This site asks a binder to cover exposed leucine and tyrosine side chains while also satisfying the backbone groups and acidic residues around them, many of them on loops. It belongs to a phosphotransferase system EIIB component type 2/3 domain-containing protein from Bacillota. The binder is an antibody Fv, numbered sequentially along each chain rather than by an antibody scheme. All structures and binding outcomes here are computed predictions, not measurements.

Target sequence: MQSKRKILVICALGYATSTMIKKTIEDFLKEKGISGWKVDAVGLNMSEGPVKDAAVIVSSLELNPKDYAVPIVNGISLISGINKEGALKEILELVQKAEAANG

Starting heavy and light chains: VH: EVQLLESGGGLVQPGGSLRLSCAASGFTFSDSDFSWVRQAPGKGLEWVSSINSINGKTYYADSVKGRFTISRDNSKNTLYLQMNSLRAEDTAVYYCARSSHDEFGELLGMDVWGQGTTVTVSS VL: QAVLTQPASLSASPGASASLTCTLRSGISVRFNFIYWYQQKPGSPPQYLLRYLTDTDKQQGSGVPSRFSGSKDASANAGILLISGLQSEDEADYYCMIYRGYGRVFGGGTKLTVL

Folding the sequences together gives this model.
């Protein structure tokens, strides 16, 4: 749990939207030279188990933050392009925070 | 006008086969997901099978897996259900239904339904 | 154990409200599922009403009156269809549905009688 380095992408059914978000995040981490992080994409109805291993959630849905133990970043921004840089910066900060906490 | 029209229902003996068709019009067929949903006489709705427009994958209820095959022909705007090894419990009205996607590619509900075609499996 | 449980019948008066419940089986959380609702009148195919995840992530079917709305009761692990201002035309069978993976599961349906 505490040493998990996973970003979980949650969309309605895990179709094209989650795959596009996943790829965008993977490309961003590669560009920043960040390794050791897993990016998984899942539909909401299959997310209950996977959320337990996530350090960061990125979602196209308006999830209730009270249902989750980790931060949720707006995944629509990564698809629409509106405030994409802000969403990527938030992901970077959360990744760096998680790395610092582990060690 | 967005429409779905099922055909191919009929009376068949147990162990027999039947192929249902669903003709679509009034929308871009290749962009939509489709499902077959059945309703036995006096009973509720039961999902049978779906085909996904994005990844092309097919999905089946456990009750029909291995016996039924969903397929689509985008050139004819037609959805099919091949039903083999039919049983009495397959007796139902069979509906085809469309699910569209929103602007972000998320799947909406089954928003267009056909009128149904009746399959009766009886000795 | 049924995946979705709906009461078989419900009665309500014209002008009143009806609250139709759809309870998910233990082990399947209503919080992690869109709840889809369908209406079916005798002799007709089902019609899509709406889907509900949260108050900010919901979608009304085309032409469906705003007096139909969705919600959830998390403590009961249930989705809810609220029909306000009941009209005689609302007398119908109502089905909830969720996805299980890429498969779909319907509830057994509730027959709503408007008296």
């Amino acid at each position: 749990m505490q040493s998990k380095r996973k970003i979980l992408v949650i969309c309605a059914l895990g179709y094209a939207t989650s795959t596009m978000i996943k790829k965008t995040i993977e490309d961003f981490l590669k560009e920043k030279g960040i390794s050791g992080w897993k990016v998984d994409a899942v539909g909401l109805n299959m997310s209950e188990g996977p959320v337990k291993d996530a350090a960061v959630i990125v979602s196209s849905l308006e999830l209730n933050p009270k249902d989750y133990a980790v931060p949720i970043v707006n995944g629509i921004s990564l698809i629409s392009g509106i405030n994409k840089e802000g969403a990527l910066k938030e992901i970077l900060e959360l990744v760096q925070k998680a790395e610092a906490a582990n060690g | 006008e967005v429409q779905l029209l099922e055909s191919g229902g009929g009376l068949v003996q147990p162990g027999g086969s039947l192929r249902l068709s669903c003709a679509a019009s009034g929308f871009t067929f290749s962009d939509s997901d489709f499902s077959w949903v059945r309703q036995a006489p006096g009973k509720g709705l039961e999902w049978v099978s779906s085909i996904n427009s994005i990844n092309g994958k097919t999905y089946y209820a456990d009750s029909v897996k291995g016996r039924f095959t969903i397929s689509r022909d985008n050139s004819k705007n037609t959805l099919y259900l091949q039903m083999n090894s039919l049983r009495a419990e397959d007796t139902a009205v069979y509906y085809c239904a469309r699910s569209s996607h929103d602007e972000f590619g998320e799947l909406l509900g089954m928003d267009v339904w056909g009128q149904g075609t009746t399959v009766t499996v009886s000795s | 154990q049924a995946v979705l449980t709906q009461p078989a019948s419900l009665s309500a008066s014209p002008g009143a409200s009806a609250s139709l419940t759809c309870t998910l089986r233990s082990g399947i959380s209503v919080r992690f599922n869109f709840i889809y609702w369908y209406q079916q009148k005798p002799g007709s195919p089902p019609q899509y009403l709406l889907r509900y995840l949260t108050d900010t992530d919901k979608q009304q079917g085309s032409g469906v009156p705003s007096r139909f709305s969705g919600s959830k009761d998390a403590s009961a692990n249930a989705g809810i269809l609220l029909i306000s201002g009941l009209q005689s035309e609302d007398e119908a069978d109502y089905y909830c549905m969720i996805y299980r993976g890429y498969g779909r599961v319907f509830g057994g349906g509730t027959k709503l009688t408007v008296l």

Each step mutates the baseline, the best design so far.

## Step 1: heavy Ile54

For this binder, heavy Ile54 to Tyr is predicted to help binding. In CDR-H2, the isoleucine rests against target Tyr15, whereas the tyrosine reaches target Ala16. Heavy His101 loses its contact with target Tyr15. The larger ring may cover this surface better, and it joins the baseline.

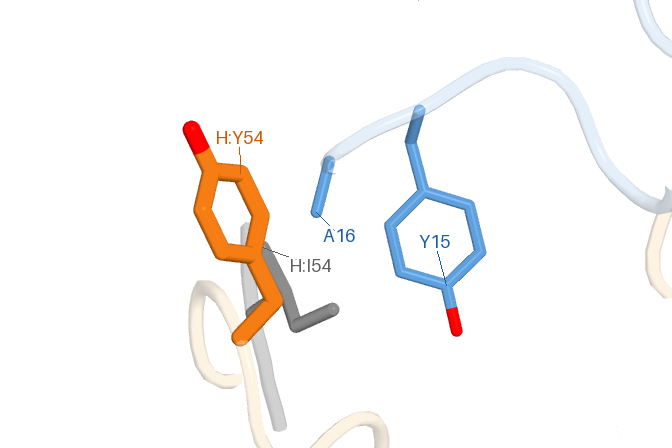
Heavy Ile54 to Tyr beside target Tyr15 and Ala16, with the old side chain gray, the new one orange and target residues blue. Only one of the repeated predictions is pictured each time, with dashes for its possible hydrogen bonds; a bond that most other predictions lack is treated as absent in the text.

## Step 2: light Arg31

Following light Arg31 to Tyr, the binder is predicted to bind far more weakly. The CDR-L1 arginine lies against target Asp67 and forms a salt bridge with it. The variant cannot be placed reliably on the target, so its contacts are unknown. A bulky ring may fit poorly here, and the baseline keeps arginine.

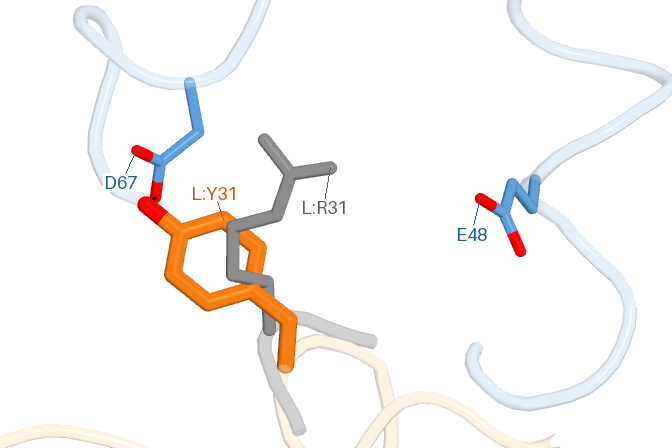
Light Arg31 to Tyr, with target Glu48 and Asp67.

## Step 3: light Tyr99

The light Tyr99 to His variant is expected to associate more readily than the baseline. Both CDR-L3 residues touch target Leu13 and make a backbone hydrogen bond to target Asn45. Elsewhere, the backbone of heavy Gly105 gains a hydrogen bond to target Thr17, while heavy Asp33 loses its bond to target Tyr15 and light Tyr102 loses its bond and packing with target Leu13. The smaller ring may let the loops settle differently, though the local contacts do not explain the gain. His99 carries forward.

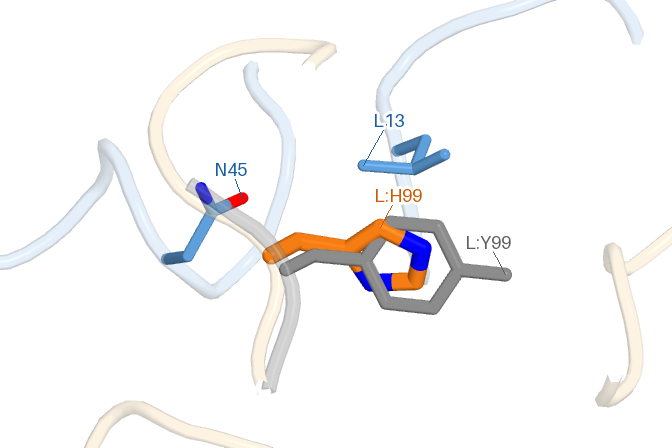
Light Tyr99 to His, with target Leu13 and Asn45.

## Step 4: heavy Asn52

Heavy Asn52 to Tyr helps modelled binding. The CDR-H2 asparagine touches and hydrogen-bonds to target Tyr15; the tyrosine instead leans on target Leu13. Light Tyr102 regains contact with that leucine, and light His99 loses its backbone bond to target Asn45. Burying the leucine plausibly outweighs the lost hydrogen bonds. The mutation is kept.

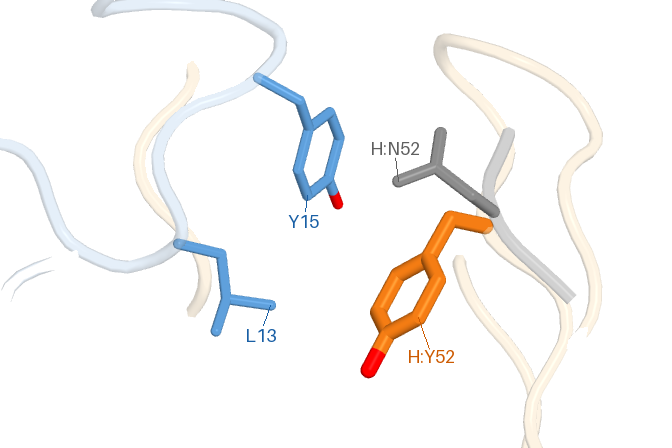
Heavy Asn52 to Tyr, with target Leu13 and Tyr15.

## Step 5: heavy Tyr54 and light His99

Following heavy Tyr54 to Ile together with light His99 to Tyr, predicted binding is much weaker. Heavy Tyr54 by now spans target Tyr15 and Ala16, while isoleucine meets only the alanine. Light Tyr99 and Tyr102 recover their hydrogen bonds to target Asn45 and Leu13, respectively. However, heavy Gly105 loses its bond to target Thr17, and heavy Glu106 no longer packs against target Ser60. A looser CDR-H3 may contribute, but the cost cannot be divided between the two reversions. Neither is kept.

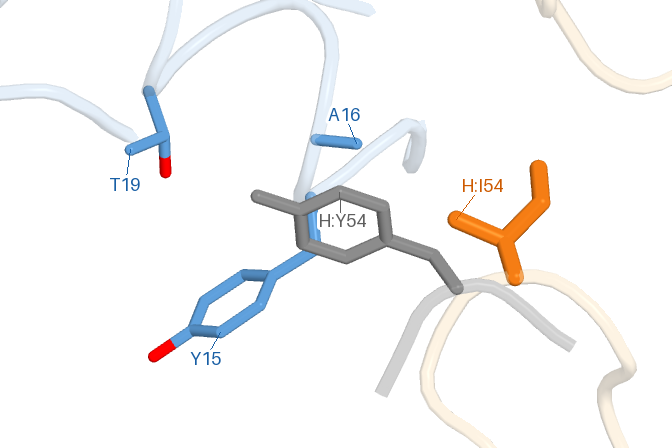
Heavy Tyr54 to Ile, with target Tyr15, Ala16 and Thr19.

## Step 6: light Gly101

The light Gly101 to Tyr variant is predicted to associate less readily than the baseline. This CDR-L3 position keeps its backbone bond to target Asn45 and adds contact with target Met46, while light His99 regains its own bond to that asparagine. These added contacts do not explain the loss; perhaps the loop needs the backbone freedom of glycine, which stays.

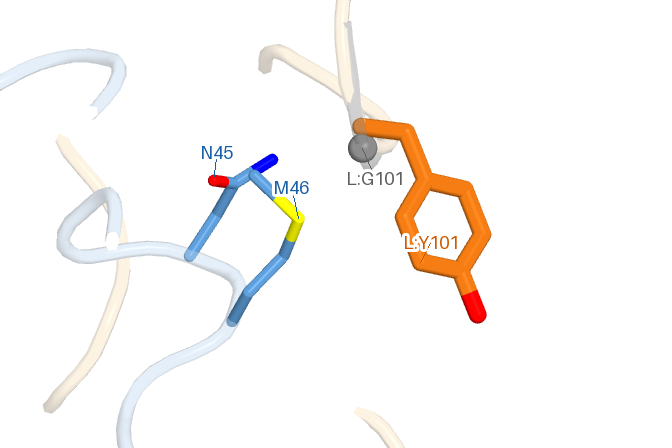
Light Gly101 to Tyr, with target Asn45 and Met46.

## Step 7: light Asp57

For this binder, light Asp57 to Glu is computed to be about binding-neutral. Either CDR-L2 acid touches target Glu62 and hydrogen-bonds to its backbone. The longer glutamate also reaches target Leu61, but light Leu53 loses contact with that residue, which suggests an even trade. The baseline keeps aspartate.

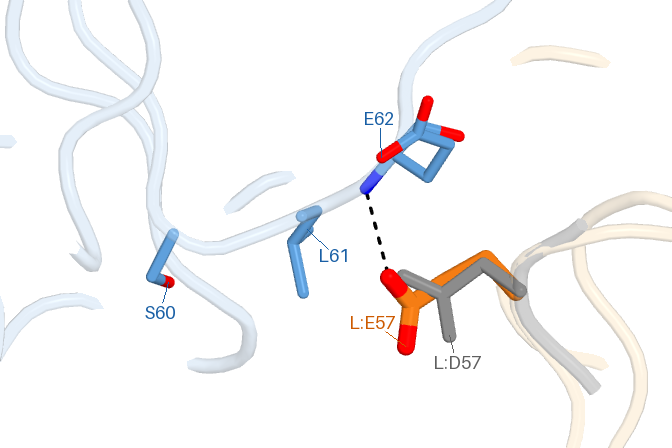
Light Asp57 to Glu, with target Ser60, Leu61 and Glu62.

## Step 8: light Phe32

After light Phe32 to Met, the binder is expected to bind far more weakly. The CDR-L1 phenylalanine sits against target Glu48 and Tyr68. No trustworthy bound arrangement emerges with methionine, so there are no new contacts to compare. A flexible chain is probably a poor substitute for the flat, rigid ring, which is retained.

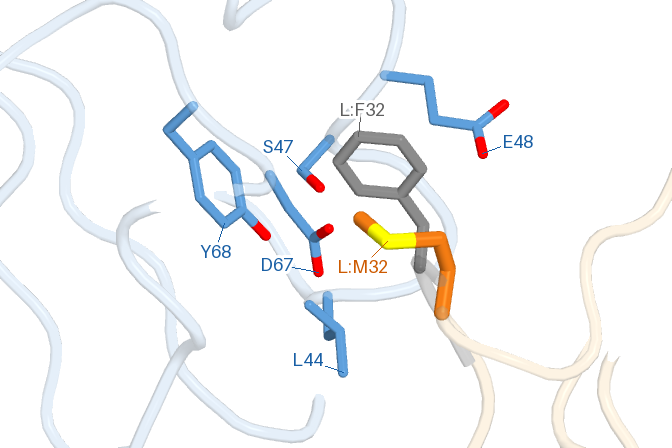
Light Phe32 to Met, with target Leu44, Ser47, Glu48, Asp67 and Tyr68.

## Step 9: heavy Asn55 and light Arg31

The variant combining heavy Asn55 to Asp with light Arg31 to Pro is predicted to associate more readily than the baseline. In CDR-H2, aspartate settles against target Tyr15, which asparagine only grazes. In CDR-L1, arginine at this stage touches target Asp67 without a salt bridge, and proline preserves that contact. Light Ser29 gains a hydrogen bond to target Glu48. Proline may steady its loop and aspartate may improve packing, but neither is tested alone. Both enter the baseline.

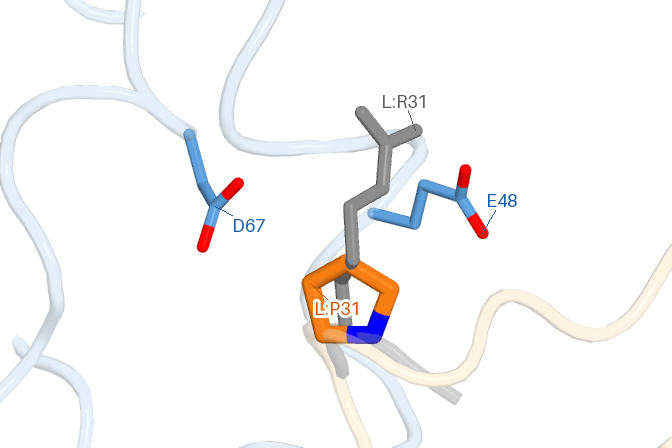
Light Arg31 to Pro, with target Glu48 and Asp67.

## Step 10: light Arg100

Light Arg100 to Gln is roughly neutral for predicted binding. Both CDR-L3 residues only brush target Asn45, although light His99 recovers its backbone bond to it. The positive charge appears to matter little at this peripheral position. Arginine remains.

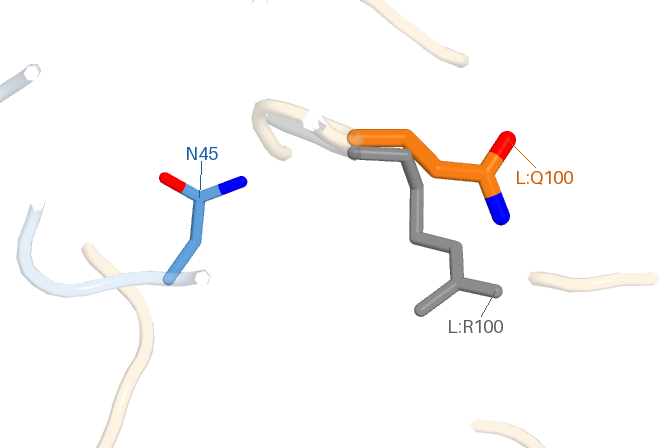
Light Arg100 to Gln, with target Asn45.

## Step 11: light Ser29

Following light Ser29 to Lys, the binder is modelled to bind about as strongly as before. The hydrogen bond from this CDR-L1 position to target Glu48 becomes a salt bridge. The cost of desolvating and ordering lysine may cancel the added attraction. The baseline is unchanged.

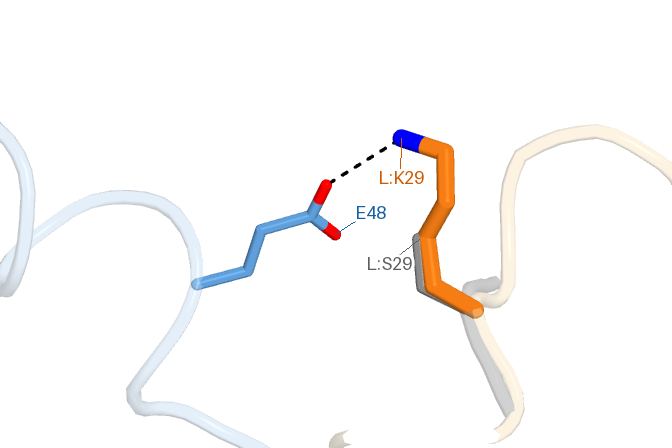
Light Ser29 to Lys, with target Glu48.

## Step 12: heavy Glu106

The heavy Glu106 to Met variant is expected to associate less readily than the baseline. The CDR-H3 glutamate nestles among target Cys11, Ala12, Thr17 and Ser60, hydrogen-bonding to the serine and to the alanine's backbone. Methionine exchanges all this for contact with target Leu61, while light His99 regains its bond to target Asn45. The pocket seems to favor a carboxylate's hydrogen-bond acceptors over a nonpolar chain of similar length. Glutamate stays.

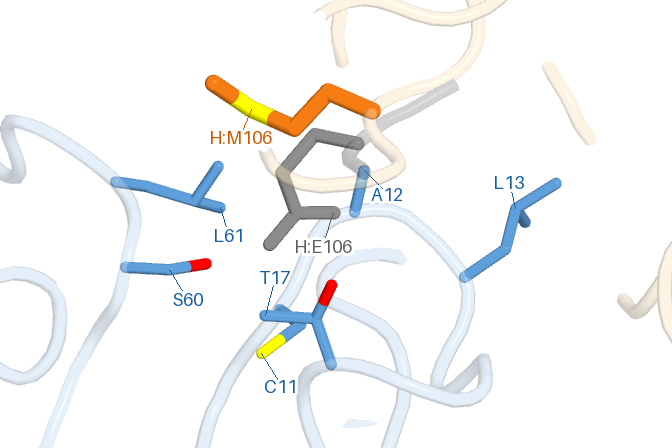
Heavy Glu106 to Met, with target Cys11, Ala12, Leu13, Thr17, Ser60 and Leu61.

## Step 13: heavy Glu106 again

For this binder, heavy Glu106 to Pro hinders predicted binding. Proline gives up the glutamate's network and scarcely reaches target Ala12. Neighboring heavy Gly105 loses its backbone bond to target Thr17, though light His99 again bonds to target Asn45. The short ring probably leaves the polar pocket unsatisfied and may also distort the loop. It is not adopted.

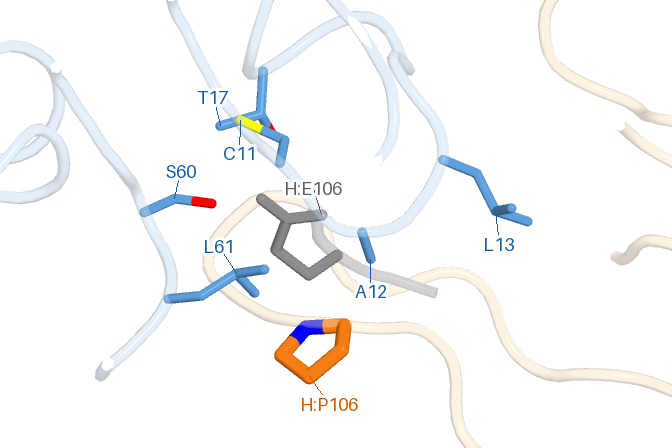
Heavy Glu106 to Pro, with target Cys11, Ala12, Leu13, Thr17, Ser60 and Leu61.

## Step 14: light Phe32

Following light Phe32 to Tyr, computed binding is weaker. In this baseline, phenylalanine contacts target Glu48, Val51 and Tyr68; tyrosine keeps the others but loses the valine. Its hydroxyl may be hard to accommodate beside that nonpolar side chain. Phenylalanine stays.

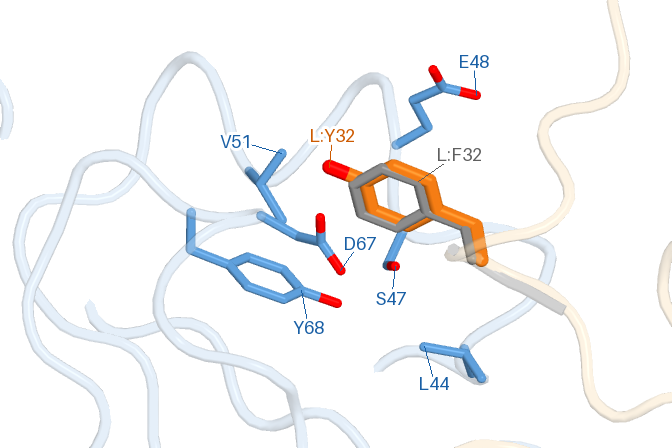
Light Phe32 to Tyr, with target Leu44, Ser47, Glu48, Val51, Asp67 and Tyr68.

## The resulting design

The best design is the baseline from step 9, predicted to bind far better than the start. It carries heavy Asn52 to Tyr, Ile54 to Tyr and Asn55 to Asp, with light Arg31 to Pro and Tyr99 to His.

Final heavy and light chains: VH: EVQLLESGGGLVQPGGSLRLSCAASGFTFSDSDFSWVRQAPGKGLEWVSSIYSYDGKTYYADSVKGRFTISRDNSKNTLYLQMNSLRAEDTAVYYCARSSHDEFGELLGMDVWGQGTTVTVSS VL: QAVLTQPASLSASPGASASLTCTLRSGISVPFNFIYWYQQKPGSPPQYLLRYLTDTDKQQGSGVPSRFSGSKDASANAGILLISGLQSEDEADYYCMIHRGYGRVFGGGTKLTVL

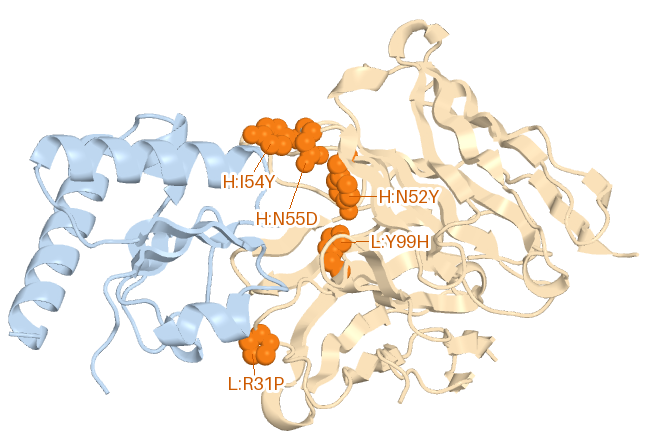
The whole final complex, with the target pale blue, the binder pale orange and side chains that differ from the start as orange spheres.

The predictions favor aromatic cover over target Leu13, Tyr15 and Ala16, supplied by heavy Tyr52 and Tyr54, with histidine preferred to tyrosine at light 99. They favor glutamate at heavy 106 for the polar pocket at target Ala12 and Ser60, beside backbone bonds from heavy Phe104 and Gly105 to target Thr17. At light 32 they favor a plain phenyl ring against target Glu48, Val51 and Tyr68. Heavy Asp55 and light Pro31 are supported only as a pair. Light Phe34 and Leu53 cover target Leu44 and Leu61, though no step varies them.

The substitutions tried at light 29, 57 and 100 make little predicted difference. The predictions argue against tyrosine at light 31 or 101, methionine or tyrosine at light 32, and methionine or proline at heavy 106.